# Varying an antibody Fv against a HicB-like antitoxin

The target is a HicB-like antitoxin of toxin-antitoxin system domain-containing protein, from Bacteria candidate phyla.

Target sequence: MKKTIKELQFKVIIEQDEDGWYVASVPELEGCYTQGKTVEQVRERIKEVIRLVLETDKTAIKAKLQHPISTPNFLGIEDISIQYA

Starting Fv, with heavy (H:) and light (L:) chains each numbered sequentially: VH: QVQLVESGGGVVRPGRSLRLSCAASGFALFRYRMNWVRQAPGKGLEWVAYIFQYGDAKYYRDSVKGRFTISRDDSKNTLYLQMNSLRTEDTAVYYCARANAVVYGRTHLVFYMDVWGLGTTVTVSS VL: DIVMTQSPLSLSVTPGEPASISCRSSQSLLNSKGLNKLDWYLQKPGHSPQLLIYLASNRFSGVPDRFSGSGSGTEYTLKISRVEAEDVGVYYCMQSVRKPYTFGQGTKLEIK

Computed backbone of the complex, before any changes:
């Protein structure tokens, strides 16, 4: 039988640490994180880690297959500055 | 079954070198940052070194900087500590420890050492 | 380096009674995001250390609920509500707010 390919979407948080590393993490997947020197590098690396977690954690893949598309759609997180006296 | 097993300890004279290995099983080492922690006989725990995935960054306590090198070979699922110019004060049981992470709250990645190895003993004496 | 000071260094407890261990740091353990970067470990006799508490108050998976942590800034406490025989060992606090990471001296817990 042919292999069925499914699209799975994950929310990924990217932040910059005190030493300038970009750190990516996946809240839906326990222990799923990595880092990179650029945002582009960490985006590629986190995909590799996600695939491994799904291959080794049968509970995580089963749960995600029930809801393969992340909702609600993310629009943004911003730093908003307020002057205060 | 998640496990870390150290090897390579022994008895050596001051000024000599040893290389410690930490073999991981039951998980892929490349997912994790890794630590070395040591414990001198009858003493408490002392953090030694820390390495990021890919070897992106390496950190050492001051007393071992320039003498010790942490490294990893993810294809062999193994962490290393090369210890050069050994001193009597380096005598200890050496543990490797896995740094795991959880997203705390909505956006904060938090690290802790959740898996520890069995330890390997290094004795540096005349 | 941040100095971590535990008290008491030795504690002898009757089974079923509470125990309390203090950890004080020479500098605040709050990071830039307001998290207390203080962990507690237990080393049972003849074993490697095991994680009990992370971020001052969060029990690690599988840790009994008789263990609790509290504190902020420079002062932290580990409490055991009812000590059991399996709780014997040396307890360490560790800060991870600034490298080099540092441990307290350890508190040896024994059963009377």
């Amino acid at each position: 039988m042919k292999k069925t390919i499914k699209e799975l979407q994950f929310k990924v948080i990217i932040e910059q640490d005190e030493d300038g590393w970009y750190v990516a993490s996946v809240p839906e997947l326990e222990g799923c994180y990595t880092q990179g020197k650029t945002v582009e590098q960490v985006r590629e690396r986190i995909k590799e880690v996600i695939r491994l977690v799904l291959e080794t954690d049968k509970t995580a893949i089963k749960a995600k297959l029930q809801h393969p598309i992340s909702t609600p759609n993310f629009l943004g997180i911003e730093d908003i500055s307020i002057q205060y006296a | 079954q998640v496990q870390l097993v150290e090897s390579g300890g022994g008895v050596v004279r001051p000024g000599r070198s040893l290389r410690l290995s930490c073999a991981a099983s039951g998980f892929a080492l490349f997912r994790y940052r890794m630590n070395w922690v040591r414990q001198a006989p009858g003493k408490g725990l002392e953090w030694v070194a820390y390495i990021f995935q890919y070897g992106d960054a390496k950190y050492y306590r001051d007393s071992v900087k320039g003498r010790f090198t942490i490294s990893r070979d993810d294809s062999k699922n193994t962490l290393y500590l090369q210890m050069n110019s050994l001193r009597t004060e380096d005598t200890a049981v050496y543990y490797c420890a896995r740094a795991n992470a959880v997203v705390y709250g909505r956006t904060h990645l938090v690290f802790y050492m959740d898996v520890w190895g069995l330890g390997t003993t290094v004795t540096v004496s005349s | 380096d941040i100095v971590m000071t535990q008290s008491p260094l030795s504690l002898s407890v009757t089974p079923g009674e509470p125990a309390s261990i203090s950890c004080r740091s020479s500098q605040s353990l709050l990071n830039s995001k307001g998290l207390n970067k203080l962990d507690w470990y237990l080393q049972k006799p003849g074993h490697s250390p095991q994680l009990l508490i992370y971020l001052a108050s969060n029990r690690f998976s599988g840790v009994p609920d008789r263990f609790s942590g509290s504190g902020s800034g420079t002062e932290y406490t580990l409490k055991i509500s009812r000590v059991e025989a399996e709780d014997v060992g040396v307890y360490y606090c560790m800060q991870s707010v600034r490298k080099p990471y540092t441990f307290g001296q350890g508190t040896k817990l024994e059963i009377k």

All structures and effects on binding described here are computed predictions, not laboratory measurements.

## Design 1: L:S32->G

With L:S32->G, the binder is predicted to hold the target about as firmly as before. Neither serine nor glycine makes a lasting contact from this CDR-L1 position, so the hydroxyl appears dispensable. The starting Fv remains the running best.

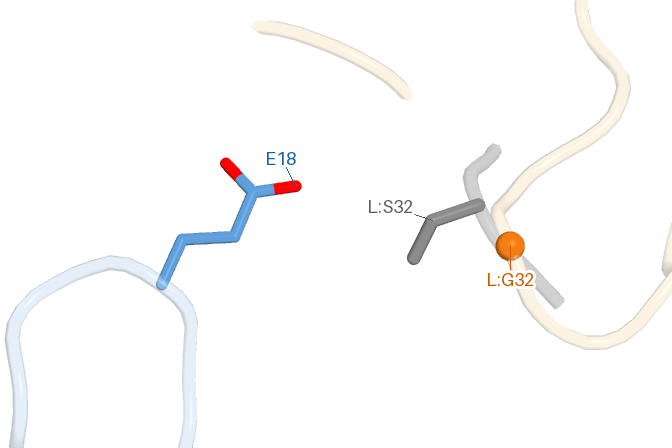
L:S32->G near target E18, with the old side chain gray, the new one orange and the target blue. These views use one predicted model apiece and draw its polar contacts as dashes; some don't hold up in repeat predictions, and the text doesn't count them.

## Design 2: H:T107->S

Following H:T107->S, the target is expected to be bound about as well as by the running best. In CDR-H3, threonine grazes target I13 and E15, while the smaller serine rests against I13. Threonine stays.

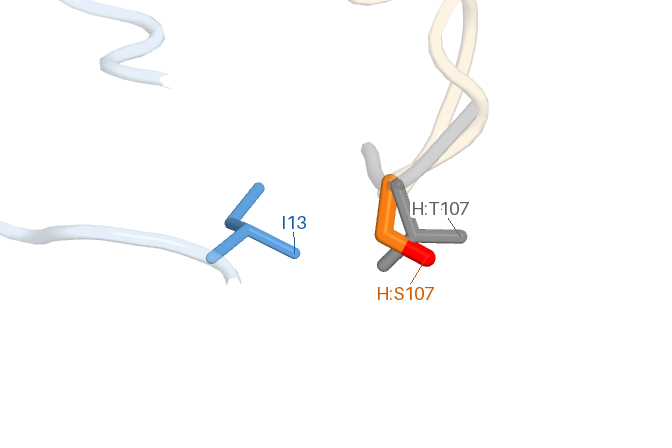
H:T107->S beside target I13.

## Design 3: H:L109->R

The predicted outcome of H:L109->R is a loss in binding. This CDR-H3 leucine lies against target S25 and Y33, a surface that may suit a long, charged side chain poorly. The variant cannot be placed reliably, so its contacts are unknown, and it is dropped.

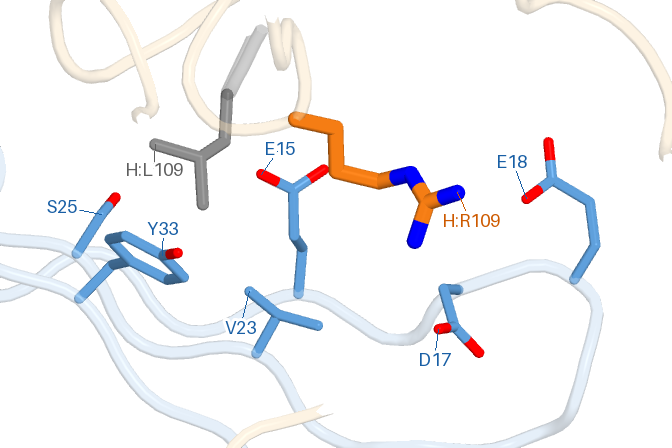
H:L109->R overlaid on the earlier design's pose, among target E15, V23, S25 and Y33.

## Design 4: H:F30->H and H:R31->E

With H:F30->H and H:R31->E, the binder is predicted to hold the target far less firmly. Both original CDR-H1 residues touch target L52; the phenylalanine also meets target E48, and the arginine hydrogen-bonds to the backbone of target G31. No trustworthy pose emerges for the variant. Reduced hydrophobic cover or the lost donor could be responsible, and neither mutation is kept.

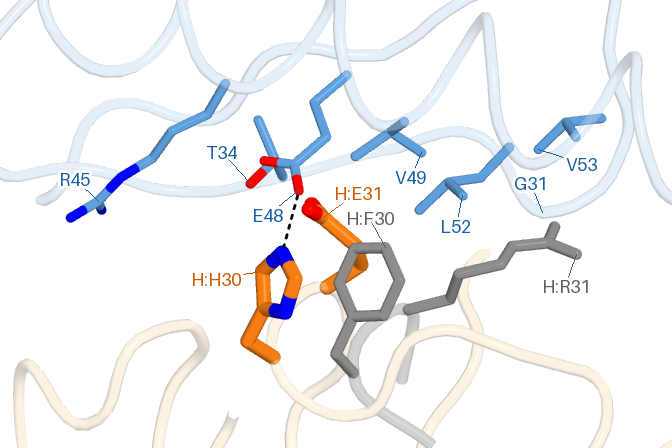
H:F30->H and H:R31->E near target G31, E48 and L52.

## Design 5: H:L109->I

Following H:L109->I, the target is expected to be bound better than by the running best. Leucine contacts target S25 and Y33, whereas isoleucine nestles against target I13, E15, V23, A24 and S25 and forms a backbone hydrogen bond to E15. Branching nearer the backbone may fit these strands better, outweighing a lost contact between H:Q53 and target Y33. This becomes the running best.

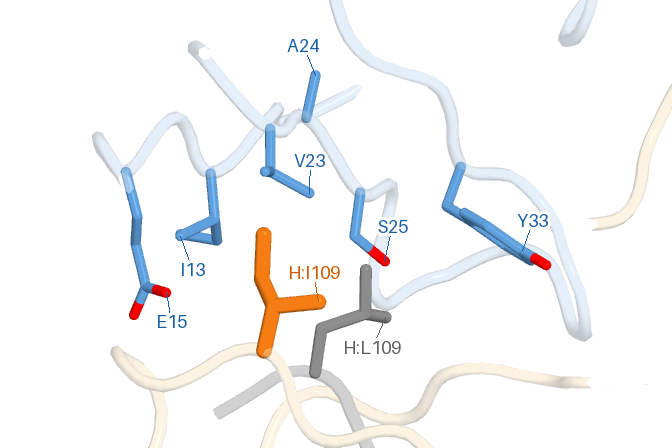
H:L109->I among target I13, E15, V23, A24, S25 and Y33.

## Design 6: H:R106->Q and H:F111->Y

The computed outcome of H:R106->Q and H:F111->Y, both in CDR-H3, is essentially unchanged binding. Either residue at H:106 only skims target I13. Tyrosine keeps the phenylalanine's contact with target Y33, loses that with V23 and gains no hydrogen bond. The running best stands.

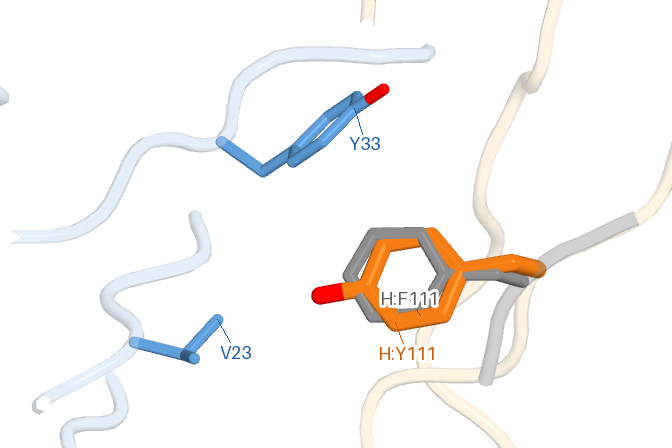
H:F111->Y beside target V23 and Y33.

## Design 7: H:D56->H

With H:D56->H, the modelled binder holds the target less firmly. This CDR-H2 aspartate rests on target W21, hydrogen-bonds to Q35 and forms a salt bridge with R45. Histidine still reaches these residues, but offers R45 a hydrogen bond and packing in place of the salt bridge. Nearby contacts shift too, with H:Y59 bonding to target W21 instead of D19. The missing negative charge is a likely cause, and aspartate stays.

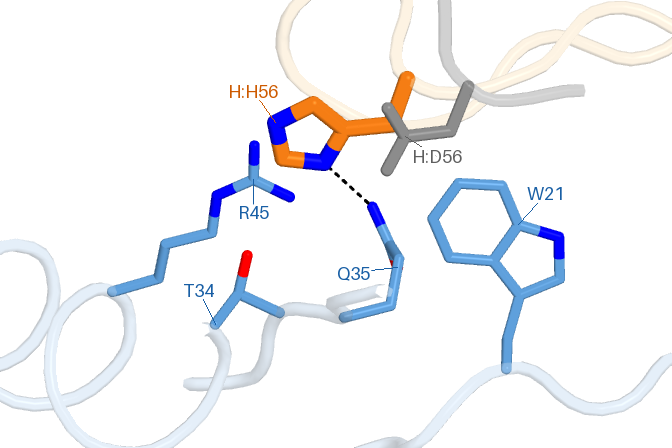
H:D56->H among target W21, Q35 and R45.

## Design 8: H:Y54->F and H:I109->P

Following H:Y54->F and H:I109->P, predicted binding is far worse than for the running best. Beforehand, the CDR-H2 tyrosine leans on target R45 and the isoleucine backbone bonds to target E15; afterwards, the pose is too uncertain to read. Proline lacks an amide hydrogen and constrains the backbone, so it may disrupt CDR-H3, though its effect is not isolated. Both mutations are discarded.

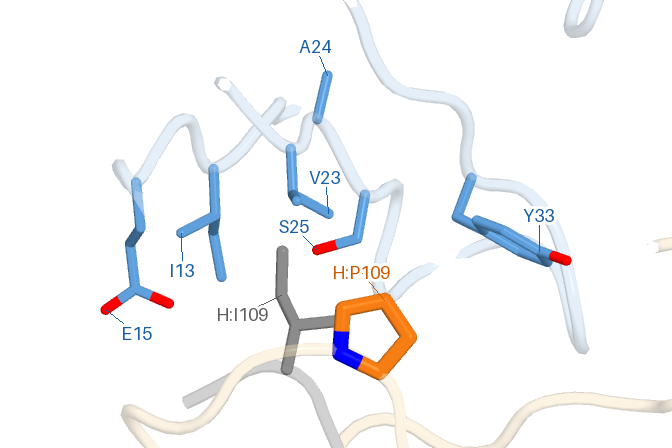
H:I109->P near target I13, E15, V23 and S25.

## Design 9: H:D56->M and H:R106->I

The predicted outcome of H:D56->M and H:R106->I is a large loss in binding. Methionine touches target W21, Q35 and R45 without the aspartate's hydrogen bond or salt bridge, and H:Y59 releases target D19. Isoleucine gains contact with target I77. New packing probably cannot replace the polar bonds, although either mutation could contribute. Neither is carried forward.

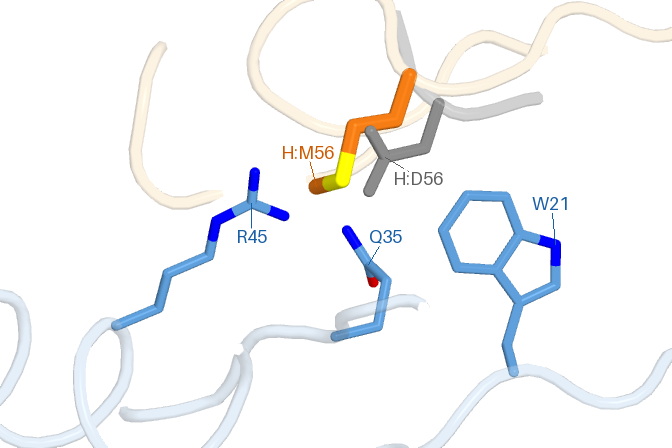
H:D56->M among target W21, Q35 and R45.

## Design 10: H:R106->G and L:S32->T

With H:R106->G and L:S32->T, the binder is predicted to hold the target more firmly. The contacts do not explain this: H:106 still only brushes target I13, and L:32 still has no stable partner. Glycine might let CDR-H3 bend more easily, but neither mutation can be credited alone. Both enter the running best.

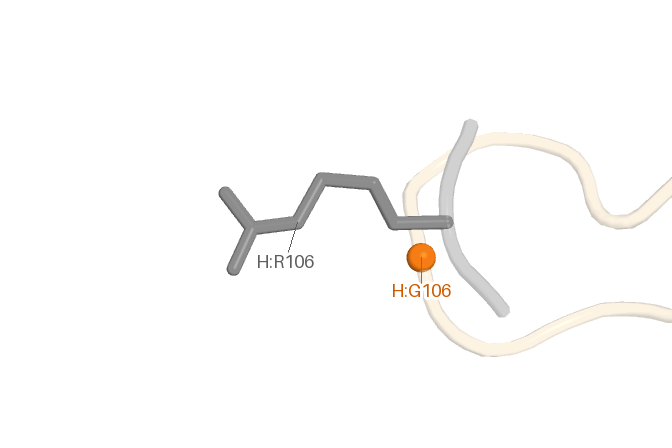
H:R106->G, with no target residue near enough to show.

## Design 11: H:Y32->F and H:Y54->F

Following H:Y32->F and H:Y54->F, the target is expected to be bound less well than by the running best. Each mutation removes a hydroxyl. The CDR-H1 ring at H:32 loses most of its contact with target Y33, while H:54 stays against target R45. The looser packing may matter, as may either hydroxyl, and both tyrosines remain.

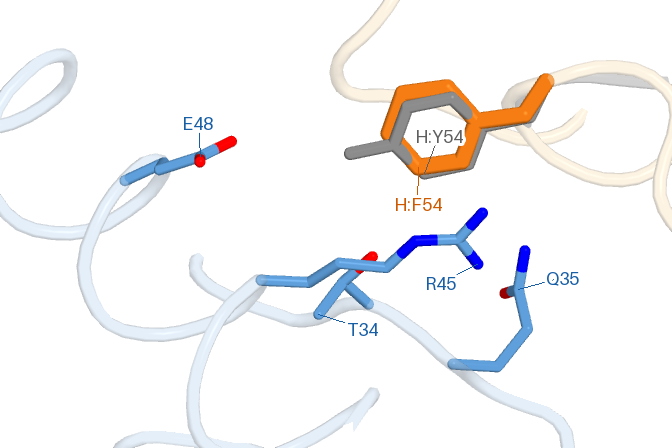
H:Y54->F near target Q35, R45 and E48.

## Design 12: H:D56->K and H:A57->V

The computed outcome of H:D56->K and H:A57->V is a large drop in binding. Valine touches target W21 as alanine does, but lysine finds no lasting contact, forfeiting the aspartate's links to target W21, Q35 and R45. H:Y59 again loses target D19. Repulsion between lysine and target R45 is plausible, though valine may share the cost. The pair is dropped.

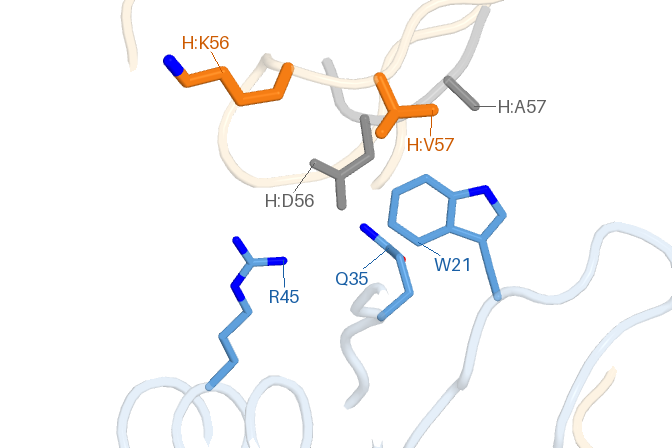
H:D56->K and H:A57->V near target W21, Q35 and R45.

## Design 13: H:R31->F and H:R33->L

With H:R31->F and H:R33->L in CDR-H1, the modelled binder holds the target less firmly. Phenylalanine extends the packing at target L52 to V49 and V53, but gives up hydrogen bonds to the backbone of target E30 and G31. Leucine keeps the contacts with target Y33 but loses the hydrogen bond to Q35. The extra hydrophobic contact seems a poor trade, and both arginines stay.

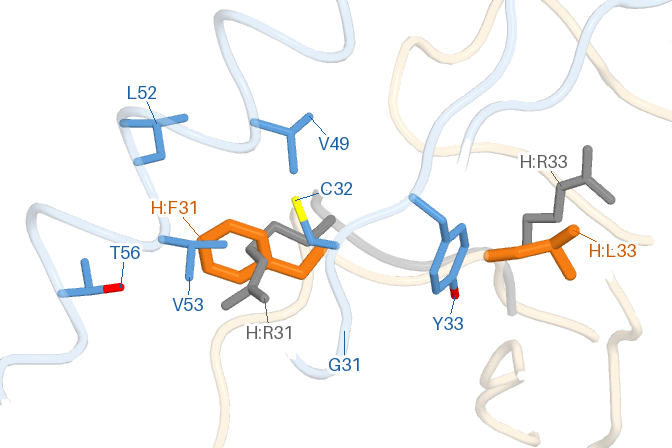
H:R31->F and H:R33->L among target G31, Y33, V49, L52 and V53.

## Design 14: H:R33->K

Following H:R33->K, predicted binding is worse than for the running best. Lysine preserves the charge and the contacts with target Y33, but not the hydrogen bond to Q35. Among other shifts, H:F52 leaves target W21 and H:Y59 leaves target D19. Arginine is retained, its guanidinium group apparently supplying reach and geometry that charge alone cannot.

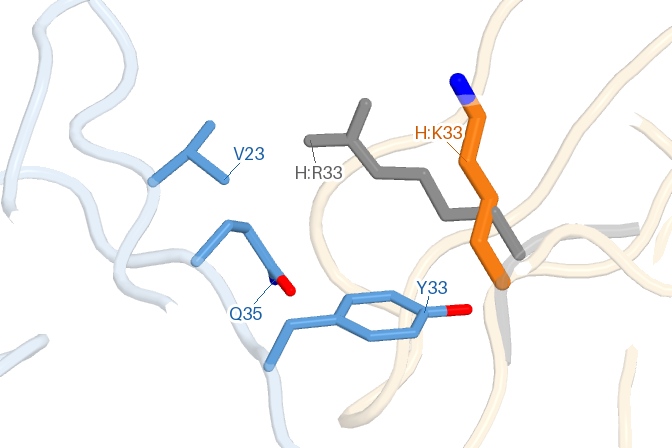
H:R33->K beside target V23, Y33 and Q35.

## Design 15: H:A99->V

The predicted outcome of H:A99->V is an improvement in binding. Both residues make a backbone hydrogen bond to target Y33, so the contacts offer no explanation. The branched valine may steady the base of CDR-H3. It joins the running best.

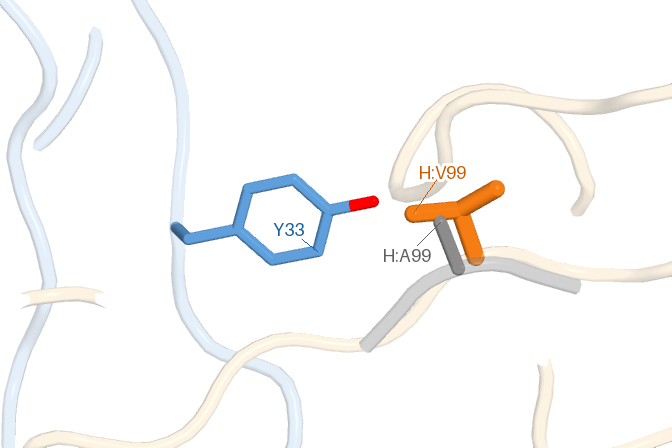
H:A99->V beside target Y33.

## Design 16: H:Y54->F and H:A101->I

With H:Y54->F and H:A101->I, the binder is expected to hold the target less firmly. The positions keep their respective contacts with target R45 and Y33, but H:Q53 loses its packing against target Y33, H:V103 against P27 and H:I109 against I13. Extra bulk at H:101 might displace CDR-H3, though the missing hydroxyl could also count. Neither mutation is kept.

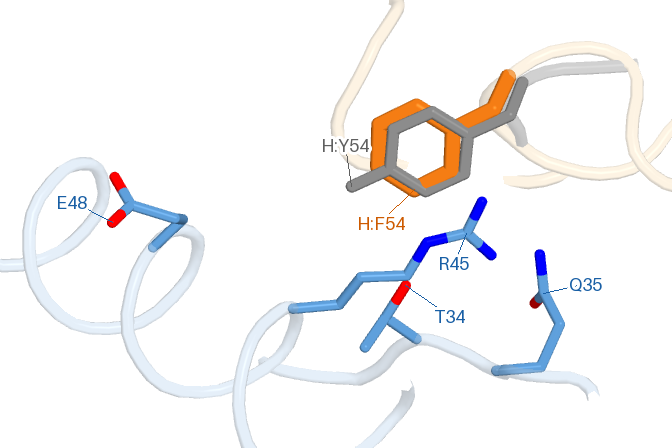
H:Y54->F near target T34, Q35, R45 and E48.

## Design 17: H:F52->L

Following H:F52->L, predicted binding roughly matches the running best. In CDR-H2, leucine keeps the contact with target Q35 but no longer reaches W21. A new hydrogen bond from H:Q53 to the backbone of target Y33 may compensate. Phenylalanine stays.

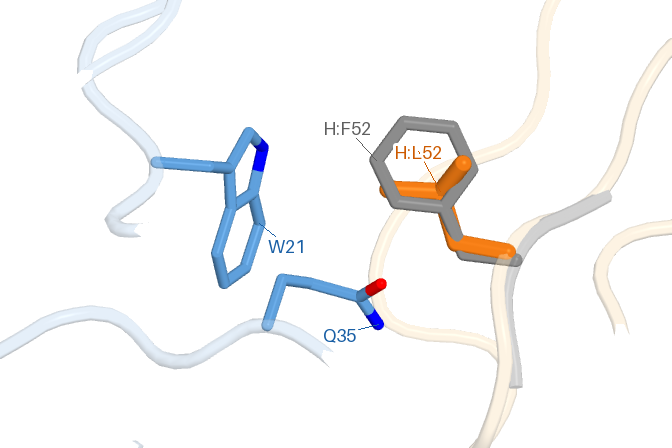
H:F52->L beside target W21 and Q35.

## What the predictions favor

Design 15 is the overall best. It carries H:A99->V, H:R106->G, H:L109->I and L:S32->T, and is predicted to bind far better than the starting Fv.

Its sequence: VH: QVQLVESGGGVVRPGRSLRLSCAASGFALFRYRMNWVRQAPGKGLEWVAYIFQYGDAKYYRDSVKGRFTISRDDSKNTLYLQMNSLRTEDTAVYYCARVNAVVYGGTHIVFYMDVWGLGTTVTVSS VL: DIVMTQSPLSLSVTPGEPASISCRSSQSLLNTKGLNKLDWYLQKPGHSPQLLIYLASNRFSGVPDRFSGSGSGTEYTLKISRVEAEDVGVYYCMQSVRKPYTFGQGTKLEIK

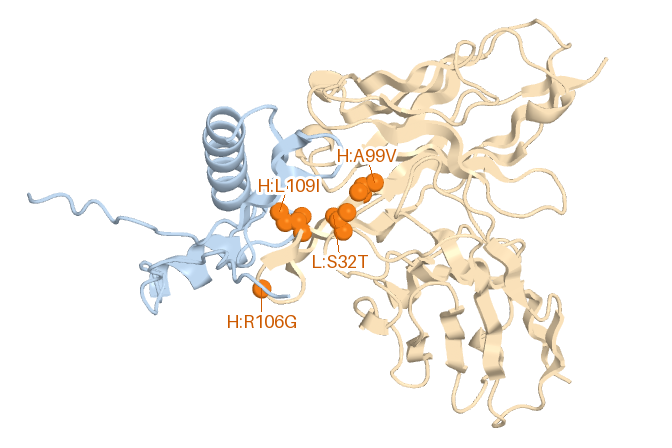
The whole final complex, with the target pale blue, the binder pale orange and side chains that differ from the start as orange spheres.

The heavy chain carries most of the modelled interface. In CDR-H3, the predictions favor isoleucine at H:109 against target I13 and V23 to S25, and valine at H:99, with either phenylalanine or tyrosine at H:111 against target Y33. They also favor H:G106 with L:T32, for reasons the contacts leave open.

In the other heavy loops, they favor specific polar groups: aspartate at H:56 for target R45 and Q35, arginine at H:33 for target Q35, and probably arginine at H:31 for the backbone of target E30 and G31. There is more latitude at H:52 and H:107.

The predictions argue against arginine at H:109, lysine at H:33 and removing the negative charge at H:56. Proline at H:109 and phenylalanine at H:54 also merit caution, although each appears only alongside another mutation.